# Reading a nanobody interface on PhnN

A glycine sits in one strand of our target, and its backbone offers a binder a place to form hydrogen bonds. The target is PhnN, a phosphonate metabolism protein (1,5-bisphosphokinase) from an unclassified Hyphomicrobium, and the binder is a 124-residue nanobody. The structures and binding effects here are a model's informed guesses, and none has been measured.

Target: MTNTAEHTPHQSLSPGLLVLLAGAEARGKDLLIAQARRRYAGDPRLEFPARLQTRQSAHDSEHIGVPRRVFRDIERAQGFAVSWQHADADHGLTAGALEALDAGRIVVIAVPPAAIDRFRAIWPNVEVIPLASDVDAARPGSQRTPHASAVRHSGDIADAVRRFNRVLDTLAARQFSSARV

Starting nanobody: QVQLQESGGGLVQAGGSLRLSCAASEHSFRIRTSGWFRQAPGKEREFVAAITWSVGLTYYADSVKGRFTISRDNAKRTQYLQMSSLKPEDTAVYYCAAQEKNYLGEDPSDYDYWGQGTQVTVSS

Folding the sequences together gives this model.
């Protein structure tokens, strides 16, 4: 059995939407993705693929751990749609995600900001959702400015969830509207 | 505790096919990765194939790539190894294995649970 996804011509009649939740801090991104995957469970419009990484994974479904040798073998077989390095590990999104995009579906993935351009290079229909850190507001002794971070307090985490889900609802409605022209 | 049961082993001519099955009977919801290893007499247990339960991502040893296919049935919590184009050097005891980590490990020490093994013999 061969991996044909990396060599299959793009055949989508209705290009899918690649949504990148971009933030420097992993915890905020992971929380938003985990809750969204639960909220949209069974919704055929959206897919939340696991990322491969060369760290051993914990007992969660957000990441698949692989030995570095396995990661390189997948790379050589052109099995990644996108791969990148972050925090002393290799990461990848498998080429199977392209099938969902070719089918016109929405693929949502958390990425570090430095990886965004790699995704834009392989798919034209990309929406970036920046996740602002509340680290500026929480720094001890820091003088706050009127133009600092949009997120200031721990209560903003619940608001971030509501905003993220509203953005996903809006994007899904737009992607699957009858006005898709 | 997770218990694994293999089936489907036997004697087959070179060039033939066999399908091995591995069913998980208790606490199977804890299993995130399953695989197959094999051991020929006098040799170390070696990796054959692995699959993740969540997305069905597979990985194969070079010696079996293109000839063997690992798959899983989430509803039955059963995984399968379809073996084709069998060679005498594929003769071994085949063990199913499982772990709770979402990790495509190639080392036997990566796996927490093991079946009893099923003999596959490929005659010339």

Numbering runs sequentially along each chain, without an antibody scheme. The glycine is target G65, which pairs backbone to backbone with N102 and L104 in the binder's CDR3. Beside them, Y103 lies across target Q56, G65, V66 and P67. On the target's helix, binder E106 forms a salt bridge with R69, while Y59 rests against V70 and D73 and hydrogen-bonds to the latter. Binder L57 covers target L52 and I64, and binder R32 and E100 hydrogen-bond to target H59.

Every substitution is in the binder. Each mutant is compared with the parent, the best design up to that point.

## Around target H59 and I64

T52->I, E100->V and K101->S: keep or toss, binding-wise? Either, as predicted binding hardly changes, so the parent stays. Binder I52 settles against target I64, which threonine only grazed, and binder V55 joins it. But V100 loses the backbone hydrogen bond to target H59, and S101 merely brushes target Q56. Binder R32, L57 and L104 also give up some packing, so gains and losses may cancel.

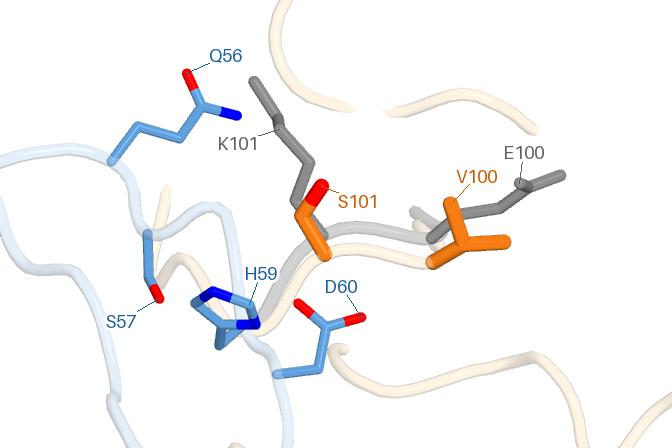
K101->S and E100->V near target Q56, S57, H59 and D60, with old side chains gray, new ones orange and target residues blue. Here and below, any dashes link polar atoms that lie close in one sampled model; a bond that most other predictions lack is treated as absent in the text.

Do L57->V, E100->D and Y103->R make the binder less effective? Yes, the model expects weaker binding. Binder V57 keeps target L52 and I64 and adds T94, but D100 loses target H59, and R103 only skims the surface that tyrosine covered. A flexible, charged chain is plausibly a poor replacement for a flat ring over target V66 and P67, though the other substitutions may contribute.

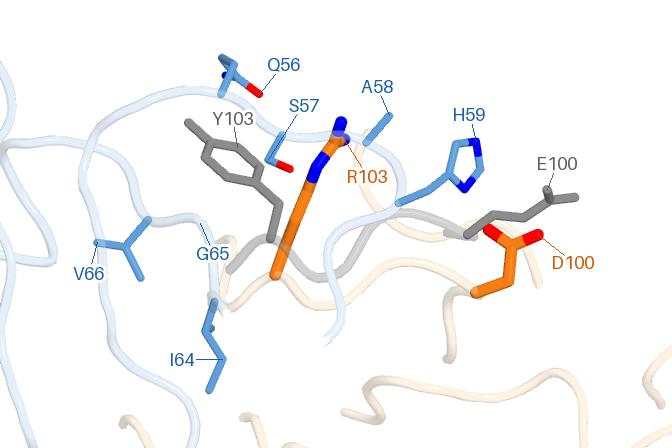
Y103->R and E100->D beside target Q56 to H59 and I64 to V66.

Would R30->G, T52->V and E106->D tighten or loosen the grip? Tighten it, by prediction, and this mutant becomes the parent. Binder V52 presses on target I64, a good match of nonpolar side chains. The shorter D106 keeps both the salt bridge to target R69 and the contact with V70. Position 30 has no steady contact before or after, and binder N102 loses its hold on target H63 and I64, so the contacts explain the gain only in part.

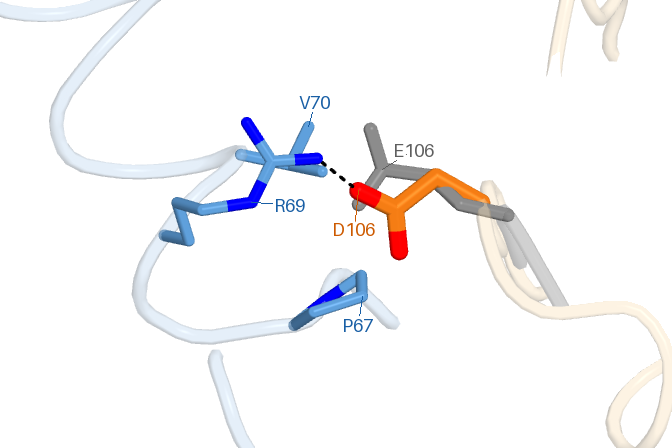
E106->D beside target P67, R69 and V70.

Should we keep or toss R32->K, V52->T and K101->R? Either, since computed binding is about the same, and the parent stands. Binder K32 loses arginine's hydrogen bond to the backbone of target H59, and R101, like lysine, only grazes the target near Q56. T52, similar in shape to valine, still meets target I64, and binder N102 recovers target H63 and I64. The bond to H59 therefore seems dispensable here.

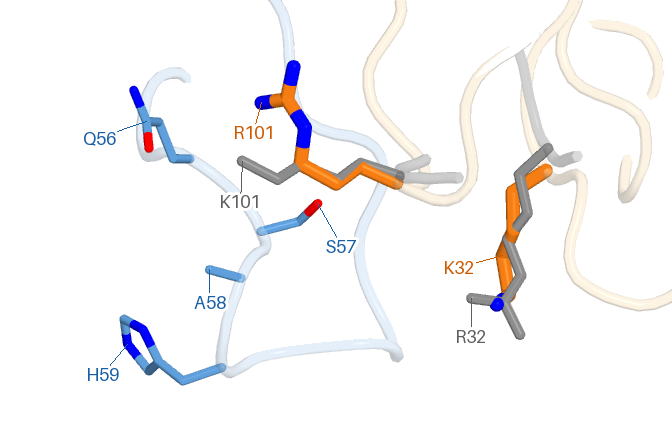
K101->R and R32->K near target Q56, S57, A58 and H59.

## The helix from target R69 to I74

Is the binder less effective with Y59->D, L104->F and D106->S? Yes, far less by prediction, and the model cannot place it confidently. In the parent, binder Y59 bonds to target D73, L104 touches target V66, and D106 pairs with target R69. Aspartate at 59 would face a like charge, and serine cannot make a salt bridge, but without a reliable structure these remain inferences.

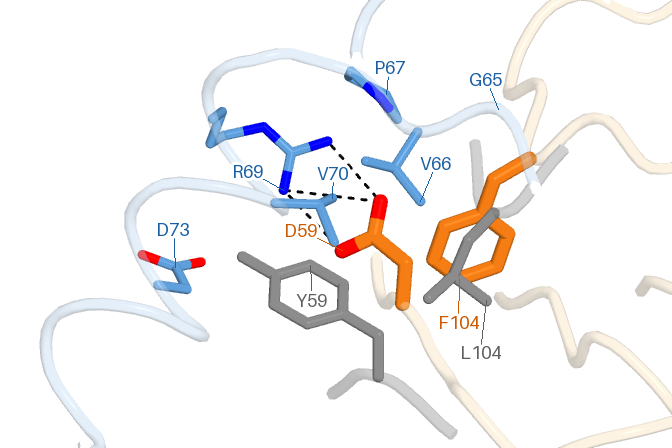
L104->F and Y59->D with target G65, V66, P67, R69, V70 and D73.

Would Y59->R, again with L104->F and D106->S, tighten or loosen the hold? Loosen it greatly, the model suggests, and again no trustworthy arrangement emerges. Arginine could in principle pair with target D73, yet reversing the charge at binder position 59 rescues nothing. The cause may be the missing tyrosine, the two shared substitutions, or all three.

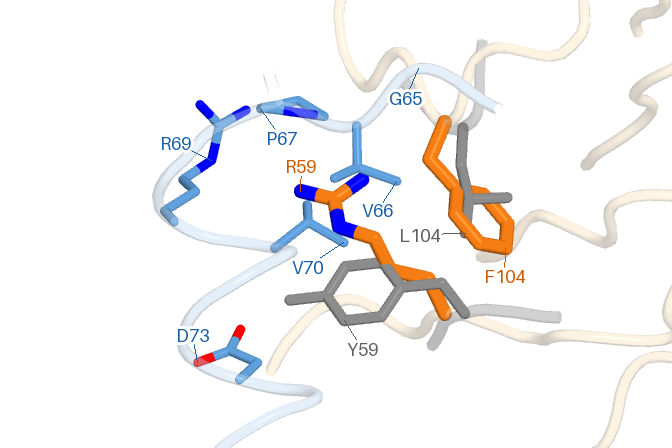
L104->F and Y59->R with target G65, V66, P67, R69, V70 and D73.

What about Y59->F, E100->L and L104->V: keep or toss? Toss, for predicted binding falls steeply. Binder F59 lies against target V66, V70 and I74 but has no hydroxyl to bond with D73. V104 preserves the backbone bond to target G65 and the contact with V66. L100 gives up only a glancing touch on target H59, and binder D106 slips off target V70. The lost hydroxyl is a reasonable suspect, though it is not tested alone.

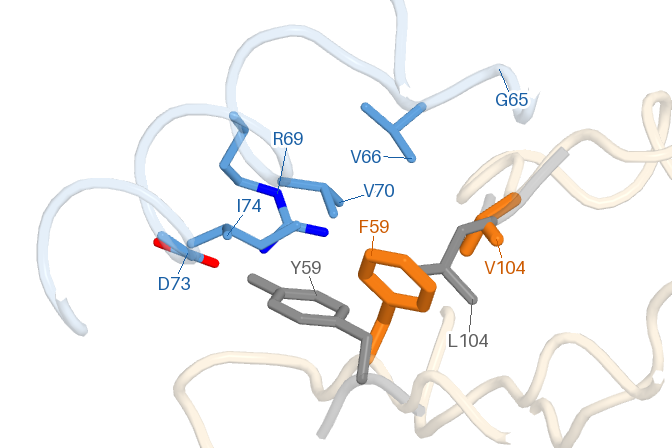
Y59->F and L104->V with target G65, V66, R69, V70, D73 and I74.

## The patch of target P49, L52 and I64

Do R32->D, T33->V and V55->I leave the binder less effective? No, it is predicted to be more effective, and this becomes the new parent. Where valine only brushed target I64, the larger I55 nestles against both I64 and P49. Binder L57 gains target T94, and L104 gains target V70. D32 drops the bond to target H59, and position 33 still makes no steady contact. Better filling of a nonpolar patch is a plausible explanation, but the three substitutions share the credit.

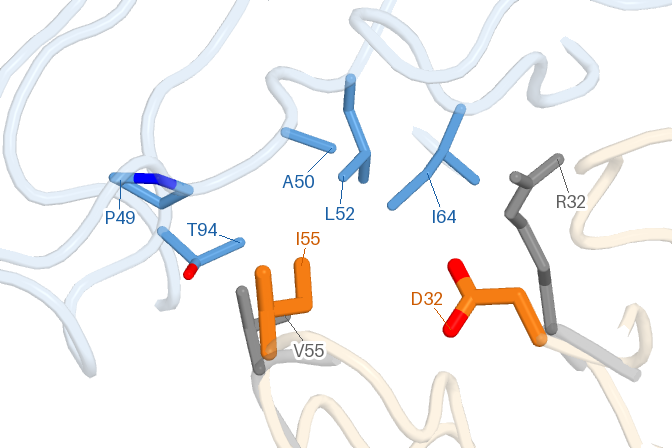
V55->I and R32->D near target P49, A50, L52, I64 and T94, with the old binder laid onto the new pose.

Would D32->Y, V52->G and Y103->I tighten or loosen the grip? Loosen it sharply, in the prediction. Binder Y32 finds target H59, but G52 has no side chain to offer target I64. I103 keeps target G65 while losing V66 and P67, which suggests that being nonpolar is not enough at this position. Binder I55 also leaves target P49, and L104 leaves target V70.

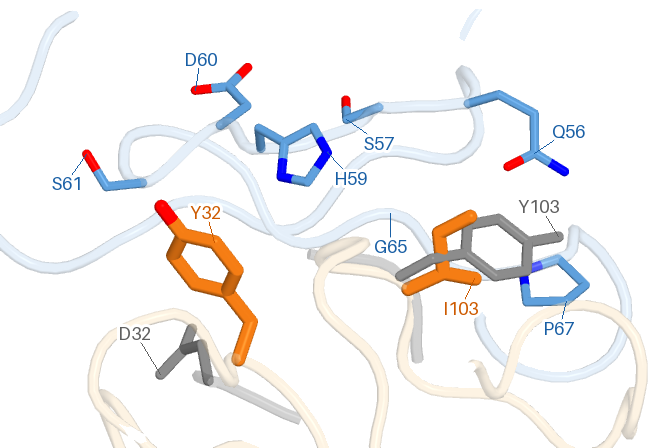
Y103->I and D32->Y with target Q56, S57, H59, D60, S61, G65 and P67.

Keep or toss I55->L, L57->I and Y59->I? Toss, because modelled binding worsens. Binder L55 retains target P49 and I64, while I57 keeps target T94 and trades L52 for I74. I59 still touches target V70 but loses D73, hydrogen bond included, and binder L104 comes off V70. As with phenylalanine, a purely nonpolar residue at 59 seems to serve only part of this helix.

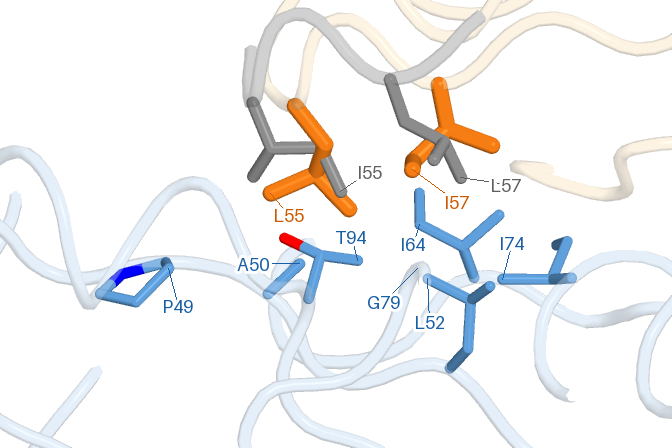
I55->L and L57->I among target P49, A50, L52, I64, I74, G79 and T94.

## Along target G65 and its flanks

Do L57->D, Y59->N and Y103->W make the binder less effective? Yes, predicted binding is far weaker, with no dependable placement. Aspartate would put a charge where binder L57 meets target L52 and T94, and asparagine may be too short to stand in for Y59 at target D73. Tryptophan keeps an aromatic ring at 103, but in this company we cannot judge it.

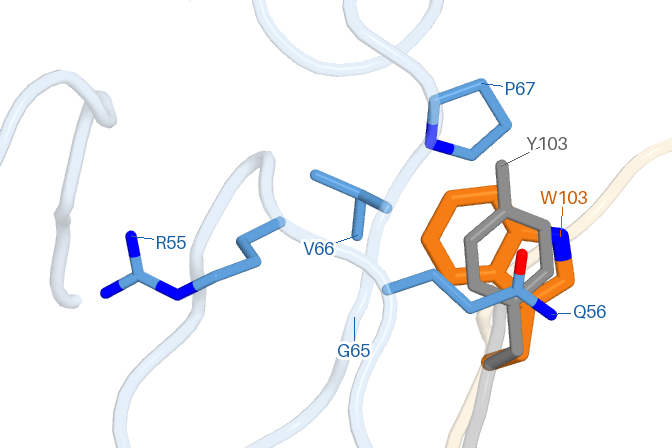
Y103->W beside target R55, Q56, G65, V66 and P67.

Would L57->S, Y103->G and D106->E tighten or loosen the hold? Loosen it severely, the model expects, and it finds no convincing complex. Glutamate at 106 has already paired with target R69 in the starting design, so suspicion falls on the other two. They strip away the side chains that cover target L52 and T94 on one side and G65, V66 and P67 on the other.

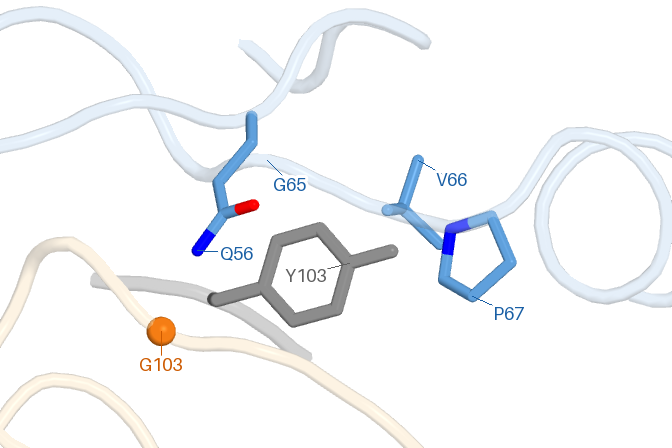
Y103->G near target Q56, G65, V66 and P67, with the mutant laid onto the parent's pose.

Are V52->Y, Y59->I and G105->F worth keeping? No, computed binding drops a long way, and the binder's position becomes uncertain. Y59->I has appeared before in a mutant that still docked, which points to the new bulk. Rings may crowd the places where binder V52 meets target I64 and G105 skims target P67.

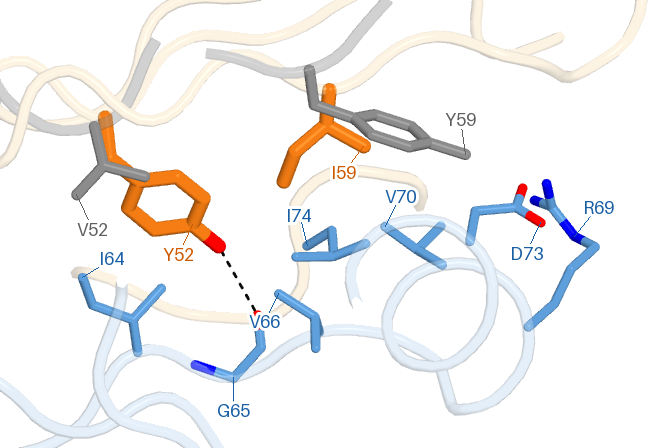
Y59->I and V52->Y with target I64, G65, V66, R69, V70, D73 and I74.

Is the binder less effective with V52->I, L104->P and D106->S? Yes, much less by prediction, and its placement is unreliable. Isoleucine at 52 has fitted against target I64 before. Proline, however, lacks a backbone NH and restricts the loop, so it could disrupt the pairing of binder position 104 with target G65. Serine also removes the charge that faced target R69.

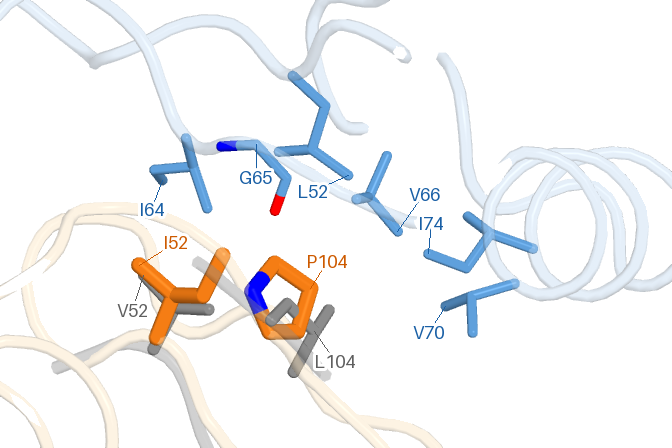
L104->P and V52->I near target L52, I64, G65, V66, V70 and I74, with the mutant laid onto the parent's pose.

Would V52->I, I55->G and D106->N tighten or loosen the grip? Loosen it, according to the model. Binder I52 keeps target I64 and adds L52, as binder L57 moves from that leucine to target I74. But G55 abandons target P49 and I64, and neutral N106 loses the salt bridge to target R69. These losses presumably outweigh the added packing.

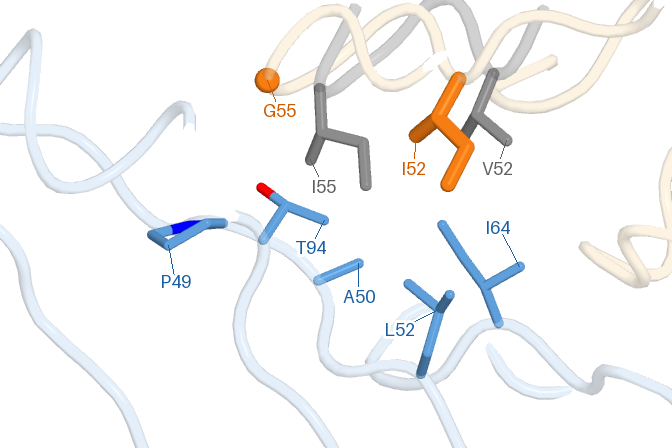
I55->G and V52->I among target P49, A50, L52, I64 and T94.

I55->L, Y103->E and L104->V: keep or toss? Toss, since predicted binding is far poorer and no credible docking remains. L55 and V104 have each preserved local contacts before, though only in mutants that scored below their parents. Glutamate replaces the ring over target V66 and P67 with a charge, and shortening its neighbor at the same time may leave CDR3 too little support.

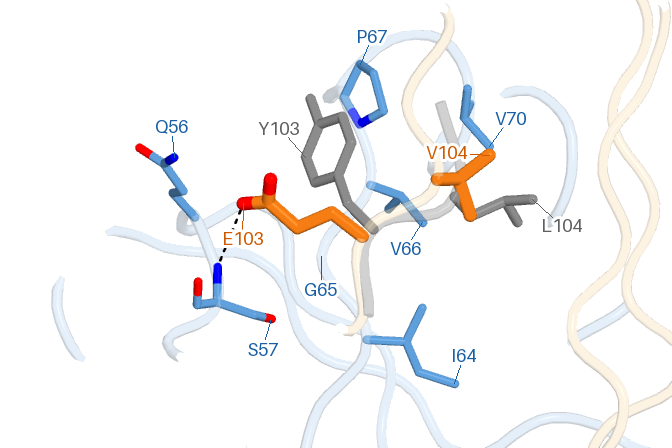
L104->V and Y103->E with target Q56, S57, I64 to P67 and V70.

Do I55->V, Y103->E and D106->E render the binder less effective? Yes, weaker binding is predicted. Binder E103 meets target Q56 and G65 and hydrogen-bonds to the backbone of S57, but leaves V66 and P67. V55 loses target P49, while E106 keeps target R69 and touches V70. Here L104 is retained and the complex is still placed, yet the new hydrogen bond apparently cannot repay the lost nonpolar contact.

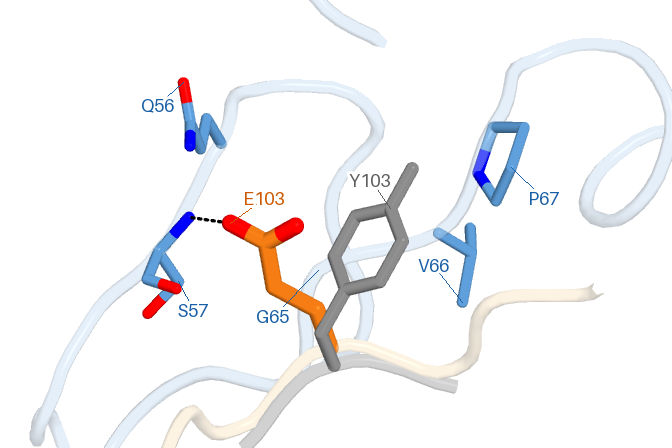
Y103->E beside target Q56, S57, G65, V66 and P67.

## What this target wants

The best design carries R30->G, T52->V and E106->D together with R32->D, T33->V and V55->I. It is predicted to bind better than the start, and its interface is modelled with confidence.

Best design: QVQLQESGGGLVQAGGSLRLSCAASEHSFGIDVSGWFRQAPGKEREFVAAIVWSIGLTYYADSVKGRFTISRDNAKRTQYLQMSSLKPEDTAVYYCAAQEKNYLGDDPSDYDYWGQGTQVTVSS

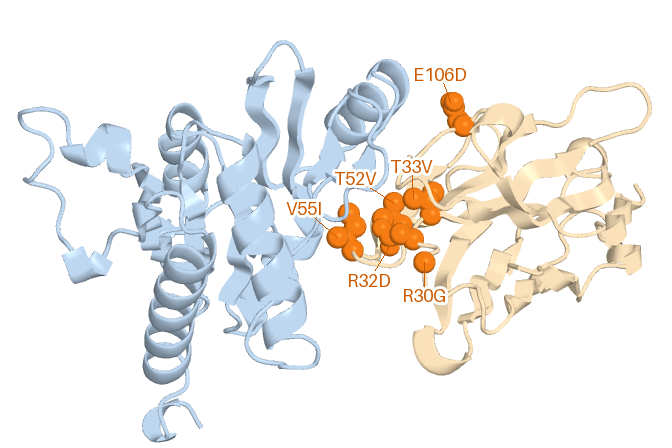
The whole final complex, with the target pale blue, the binder pale orange and side chains that differ from the start as orange spheres.

Because substitutions come in groups, the preference at any single position is an inference. The predictions favor a CDR3 that pairs with target G65 through the backbones of N102 and L104, with Y103 spread over target V66 and P67 and the L104 side chain against target V70. On the helix, they favor tyrosine at binder position 59, with a ring for target V70 and a hydroxyl for D73, and an acid at 106 for target R69.

In CDR2, they favor medium-sized nonpolar side chains: V52 and I55 against target I64, with I55 extending to P49, and L57 against target L52 and T94. Contact with target H59 appears optional.

The predictions argue against glycine at binder positions 52 and 55, a large ring at 52, polar residues at 57 and a neutral residue at 106. Above all, they argue against replacing Y59, Y103 or L104, since every mutant that changes one of them is predicted to bind worse than its parent.